The target was a bacterial immunity protein of the MafI family.

Target sequence: MMHEHKDMTITRELVANMLKDYLSHQVSLKELTHWAETAMMDAEFDENEIELLSDVVSKLGLADVRDFGLTWKDCEDYLIRLGYRAQVAVTPLA

Its site was largely helical and rich in acidic side chains, interspersed with hydrophobic ones and bordered by loops. An 88-residue minibinder lay against it, mainly through helices 1 and 3.

Starting binder: MSRALREFLDAVKELWRPHREMAQALLRDGEYSGSLELGGEYYDASEQYRRFRELKERASSEEEAIDMILDDFDEALDELIARHRRRR

Here is the predicted structure of the unmutated complex.
């Protein structure tokens, strides 16, 4: 019988990109939460950042139990902890 | 990954899973029973869940009871991380 081994290594950049995609509406809250749940079940974590990454990802995996989910403030705070700053740019349409 | 870091991550997963399951059970007004492992010791999470059910009955909303579960997880995780750091 064949055994399959999943390899996904959670890093600061990976988590920040998922938050960016959530904030830019490229992934839904359900998709973000599902990704985080999968990571908690099956992923490897960057050993150098494991405390920070497991803290953030585990909480992302719980975000869908709230009616209003994950707020902008929540995401901003997570990104700062990961070493990133989120900024909003509003540009006029041509 | 070192044995110590693997054990830490496993502990986070075993703390996370029961709290997630309790929150989901609370949302569906369901039953919950299970164990919570911290530091190699097992605790009866069914008693913790019963406490959250009692708080939901006193709380003005389901959201307040959910927040209490999440706060409990956050506090427990903070302590787990702090213990890990002190052992270095």
């Amino acid at each position: 019988m064949m055994h399959e081994h999943k390899d996904m290594t959670i890093t600061r950049e990976l988590v920040a990109n998922m938050l960016k995609d959530y904030l830019s509406h490229q992934v839904s809250l359900k998709e973000l939460t599902h990704w985080a749940e999968t990571a908690m079940m099956d992923a490897e974590f960057d050993e150098n950042e494991i405390e920070l990454l497991s803290d953030v990802v585990s909480k992302l995996g719980l975000a869908d139990v709230r009616d209003f989910g994950l707020t902008w403030k929540d995401c901003e705070d997570y990104l700062i902890r990961l070493g990133y700053r989120a900024q909003v740019a509003v540009t006029p349409l041509a | 990954m070192s044995r110590a870091l693997r054990e830490f991550l496993d502990a986070v997963k075993e703390l996370w899973r029961p709290h997630r399951e309790m929150a989901q059970a609370l949302l569906r007004d369901g039953e919950y029973s299970g164990s919570l492992e911290l530091g190699g010791e097992y605790y009866d999470a069914s008693e913790q869940y019963r406490r959250f059910r009692e708080l939901k009955e006193r709380a003005s909303s389901e959201e307040e009871a959910i927040d209490m579960i999440l706060d409990d997880f956050d506090e427990a995780l903070d302590e787990l991380i702090a213990r890990h750091r002190r052992r270095r």

All structures and binding changes here were computed by a model, not measured. Each mutant was built on, and compared with, the best binder so far, called the working design.

## Mutant 1

R20I+L70Y made predicted binding much weaker. In helix 1, isoleucine kept R20's packing on target L62 but lost its salt bridge to target E37. In helix 3, tyrosine preserved L70's packing and added hydrogen bonds to the target backbone. The lost charge pair was a plausible cause, although the substitutions were not separated.

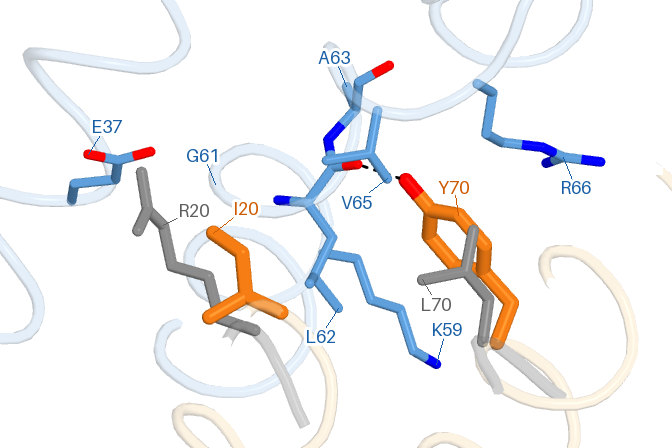
R20I+L70Y near target E37, L62, V65 and R66, with old side chains gray, new ones orange and target residues blue. In every panel, a dashed line is a polar contact in that particular model; some don't hold up in repeat predictions, and the text doesn't count them.

## Mutant 2

K13R, in helix 1, left predicted binding essentially unchanged. Arginine packed on target M40 as lysine had, and added hydrogen bonds to the backbone of target M40 and A43. Either long, basic side chain apparently served.

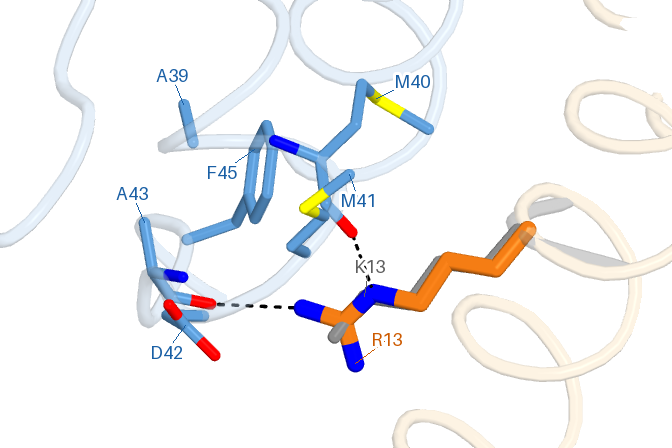
K13R beside target M40 and A43.

## Mutant 3

With D78W, expected affinity stayed about level. This helix 3 aspartate had sat near the like charge of target D55, whereas tryptophan made no lasting target contact. Binder R20 also gained a hydrogen bond to the target G61 backbone and a salt bridge to target D64, without evident benefit.

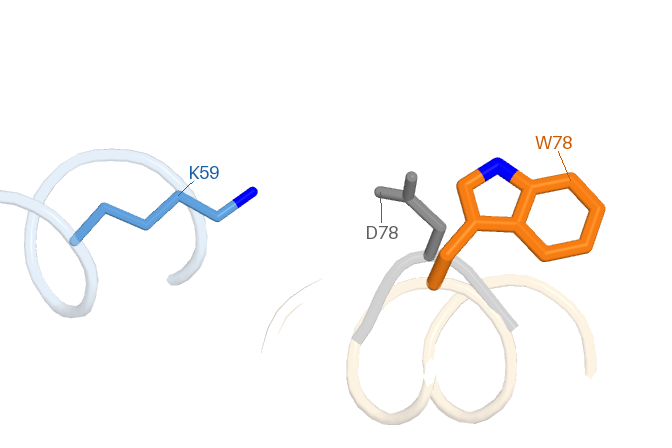
D78W with target K59.

## Mutant 4

F73R was predicted to bind worse. The helix 3 phenylalanine had packed on target S58 and L62, but arginine offered only a hydrogen bond to S58. Neighboring binder D74 also lost its salt bridge to target K59. Here, a polar contact seemed a poor exchange for aromatic packing.

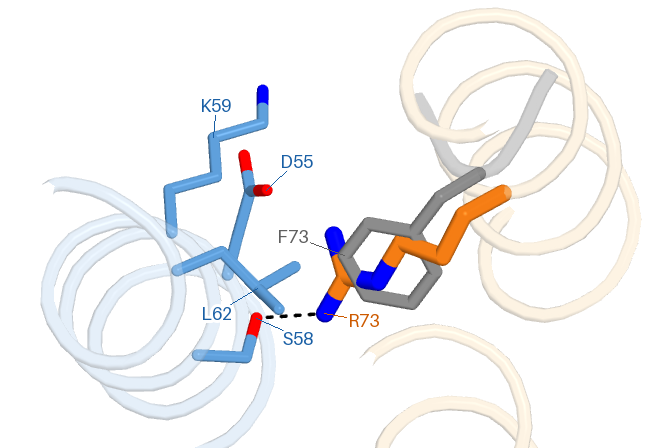
F73R near target S58, K59 and L62.

## Mutant 5

L27K+E63D outperformed the working design in silico and replaced it. In helix 1, lysine retained leucine's packing on target V65, hydrogen-bonded to that residue's backbone and formed a salt bridge with target D67. This suited lysine, whose hydrocarbon stem ends in a positive charge. In helix 3, the shorter acid at position 63 remained near target D67, and binder R20 gained the contacts seen in mutant 3. The new bridge may have helped, but neither substitution was tested alone.

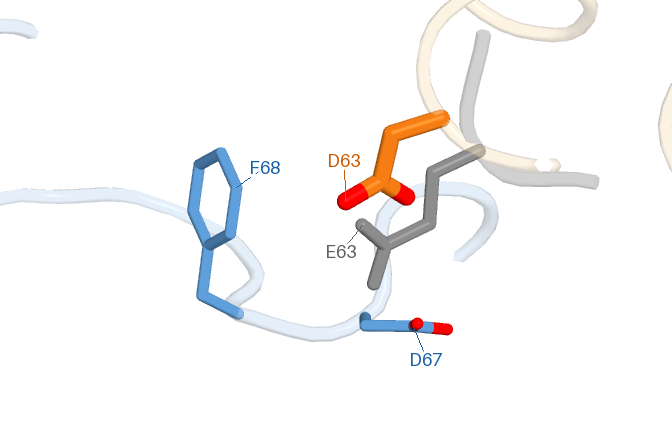
E63D near target D67 and F68.

## Mutant 6

V12H+L70I made little difference to predicted binding. Valine in helix 1 had touched target M40; histidine kept that contact and added packing and hydrogen bonds with target S54 and S58. Meanwhile, isoleucine lost leucine's packing on target L62 and only grazed V65 and R66. A gain and a loss may have canceled.

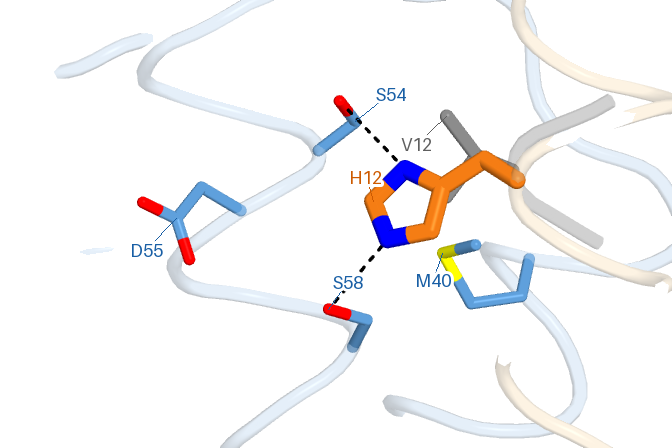
V12H among target M40, S54 and S58.

## Mutant 7

K27T+D67Q performed about like the working design in silico. Threonine still packed on target V65 but lost lysine's hydrogen bond and salt bridge. Glutamine in helix 3 gave up binder D67's bridge to target R66. A new hydrogen bond from binder Q24 to target E37 perhaps compensated, but neither bridge appeared indispensable.

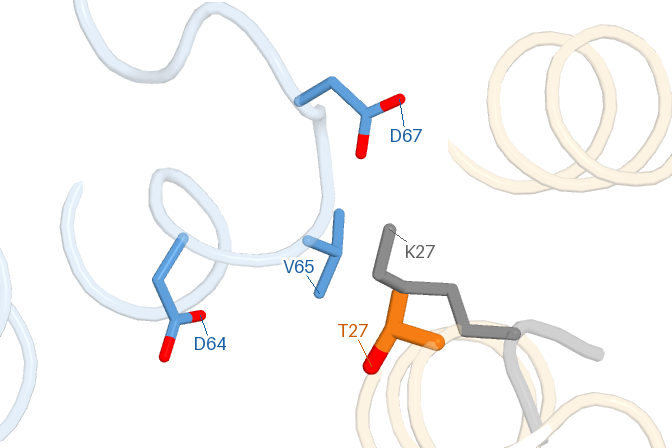
K27T near target V65 and D67.

## Mutant 8

D63K+R85T was expected to reduce affinity sharply. Lysine removed a like-charge pairing with target D67 but hardly reached that residue. In helix 3, the short, neutral threonine lost R85's salt bridge and most of its contact with target E51. That loss offered the readier explanation, though D63K could have contributed.

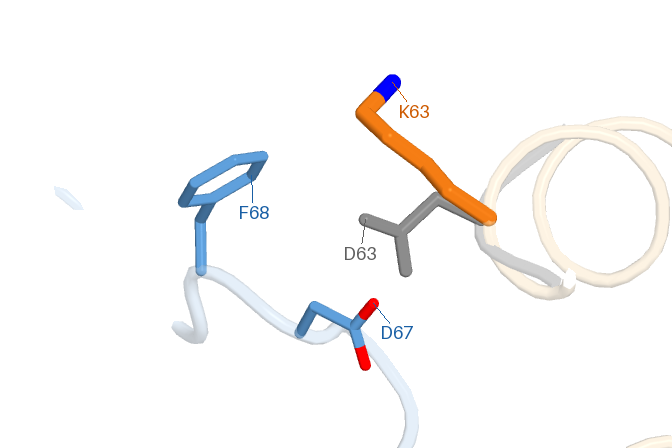
D63K near target D67 and F68.

## Mutant 9

Predicted binding was far weaker for K27R+F73R. R27 kept lysine's polar contacts while its packing shifted from target V65 to R66. R73 hydrogen-bonded to target S58 and touched L62, but lost phenylalanine's packing on S58 and K59. As in mutant 4, binder D74 lost its bridge to K59, which may explain part of the drop.

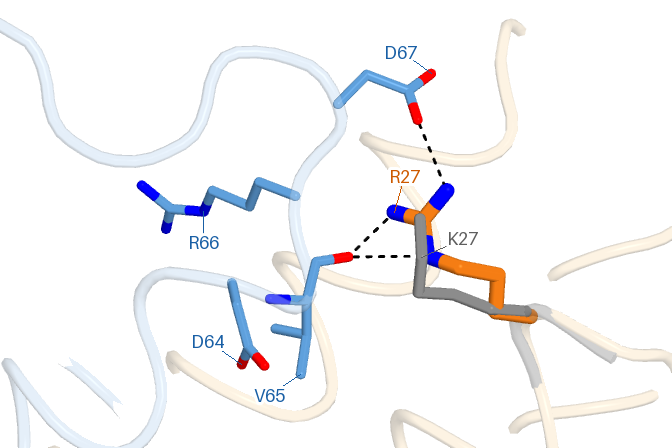
K27R beside target V65, R66 and D67.

## Mutant 10

D63E+I66V underperformed in silico. Glutamate remained near target D67, and the smaller valine in helix 3 still packed on target V65. These unchanged contacts did not explain the decline, though the result was compatible with E63D having helped earlier.

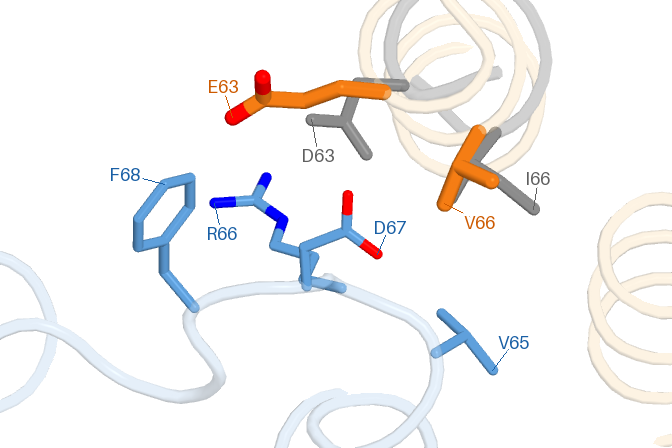
D63E+I66V near target V65, R66 and D67.

## Mutant 11

For D63N+L70F, predicted binding was weaker. Neutral asparagine packed on target D67 without the like-charge pairing, while phenylalanine kept leucine's contacts with target L62 and R66 but lost V65. The ring may have fitted less well, and removing the charge was not enough to yield a net gain.

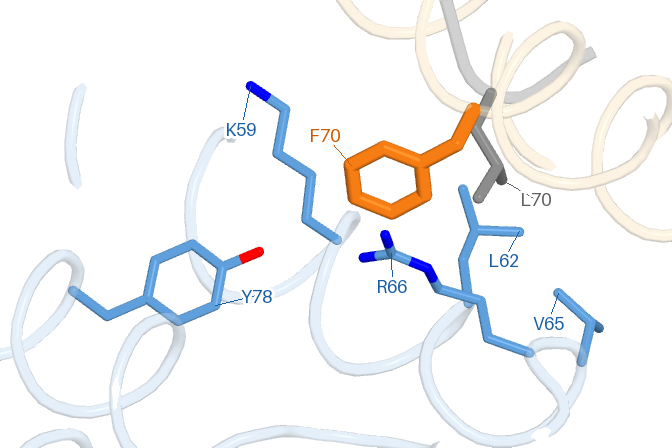
L70F near target L62, V65 and R66.

## Mutant 12

R20N+F73V was predicted to bind much worse. Asparagine still touched target L62 but lost arginine's salt bridges to E37 and D64 and its hydrogen bond to the G61 backbone. Valine, much smaller than phenylalanine, made no persistent target contact. Either loss could have mattered, and the first echoed mutant 1.

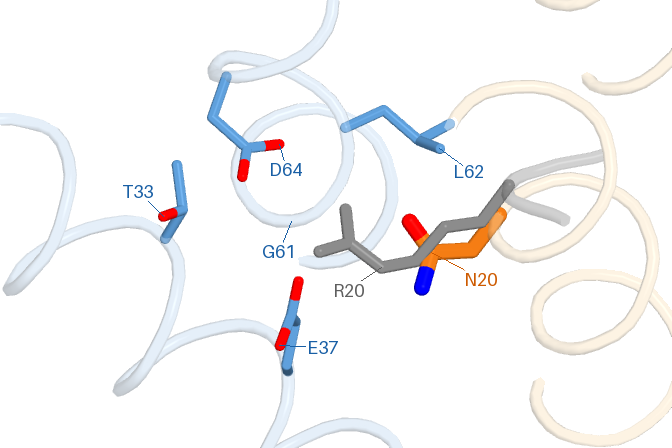
R20N near target E37, G61, L62 and D64.

## Mutant 13

W16T+F73R left expected affinity roughly where it was. The helix 1 tryptophan had spanned target E37, S58, G61 and L62 and hydrogen-bonded to the S58 backbone; threonine touched only L62. This time R73 formed a salt bridge with target D55 and hydrogen bonds to D55 and S58, despite lying near the positive K59. Removing the large ring perhaps let arginine settle differently, offsetting the lost packing.

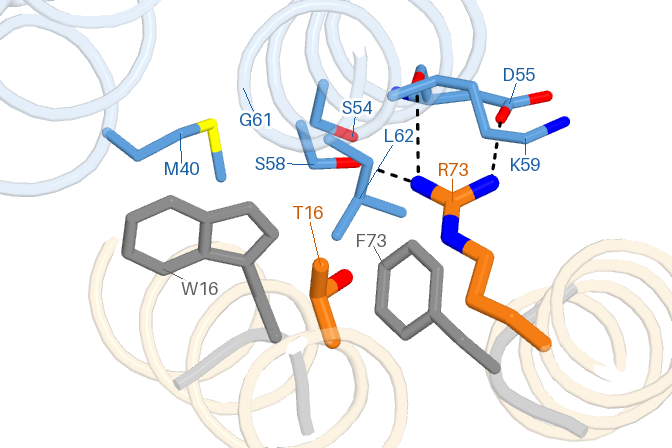
W16T+F73R around target D55, S58, K59 and L62.

## Mutant 14

L5A was expected to enhance affinity and became the working design. Leucine, early in helix 1, had packed on target E47 and I50; alanine touched only E47. Binder M1 now packed on I50, and binder S2 took over from M1 in hydrogen-bonding to E47, using both backbone and side chain. Although a few contacts were lost elsewhere, the smaller residue probably let the binder's N-terminus sit more favorably.

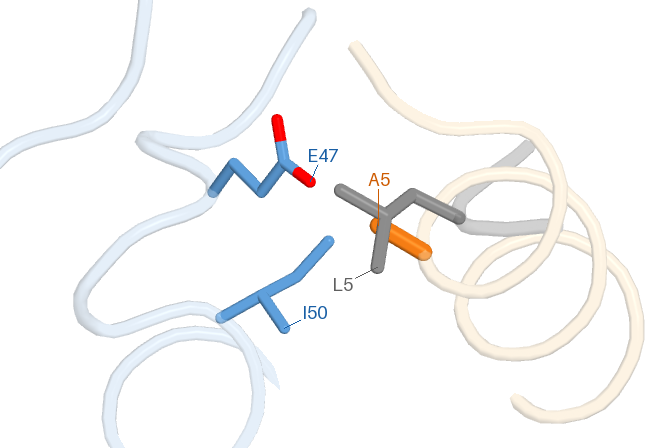
L5A beside target E47 and I50.

## Mutant 15

I66L+L77M was predicted to bind worse. Both helix 3 positions kept their partners, target V65 and D55 respectively, and L66 also reached target R66. Binder M1 lost its packing on target I50, but other contacts appeared, leaving no clear explanation.

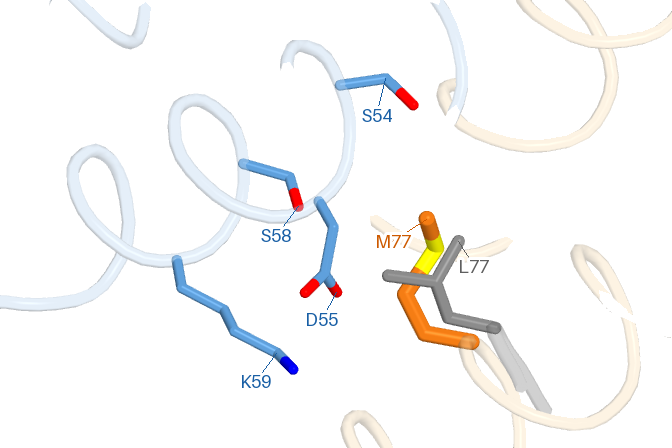
L77M near target D55 and S58.

## Mutant 16

A4V+F73R produced no clear change in predicted binding. Neither residue at position 4, in helix 1, held a target contact. R73 traded packing on target S58 for a hydrogen bond and kept L62, while binder D74 again lost its bridge to target K59. The retained L62 contact could not alone explain this tolerance, since mutant 9 had it too. The cost of F73R seemed to depend on the surrounding sequence.

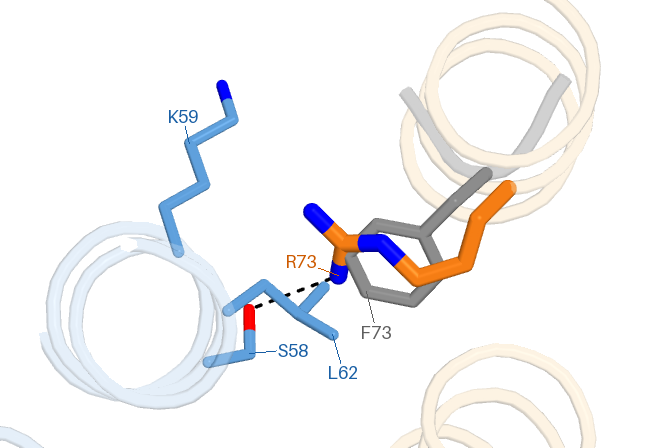
F73R beside target S58, K59 and L62.

## The final design and what the target favored

The best design was mutant 14, carrying L5A+L27K+E63D. It was predicted to bind far better than the starting binder, with a confidently modelled interface.

Final binder: MSRAAREFLDAVKELWRPHREMAQALKRDGEYSGSLELGGEYYDASEQYRRFRELKERASSEDEAIDMILDDFDEALDELIARHRRRR

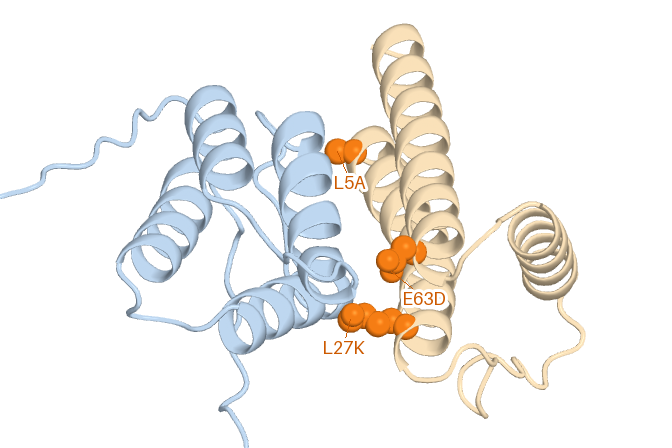
The final complex, with the target pale blue, the binder pale orange and side chains that differ from the start as orange spheres.

The predictions favored hydrophobic packing flanked by basic side chains. Binder F8 and L9 covered target I50, while W16, L70 and F73 gathered around target L62. Binder R20 paired with target E37, and R85 with target E51. Every mutant lacking either arginine fared much worse in silico, though always alongside a second substitution.

At the edges, the predictions favored a small alanine at binder position 5, and lysine at 27 together with aspartate at 63. Positions 13 and 78 tolerated the changes tried, and even W16 could be replaced when F73R accompanied it.

The computed results argued against shortening and neutralizing binder R20 or R85 and, less directly, against aromatic rings at 70 or replacing I66. Arginine at 73 never improved on phenylalanine. Extra hydrogen bonds or the removal of a like-charge pair did not by themselves promise stronger predicted binding.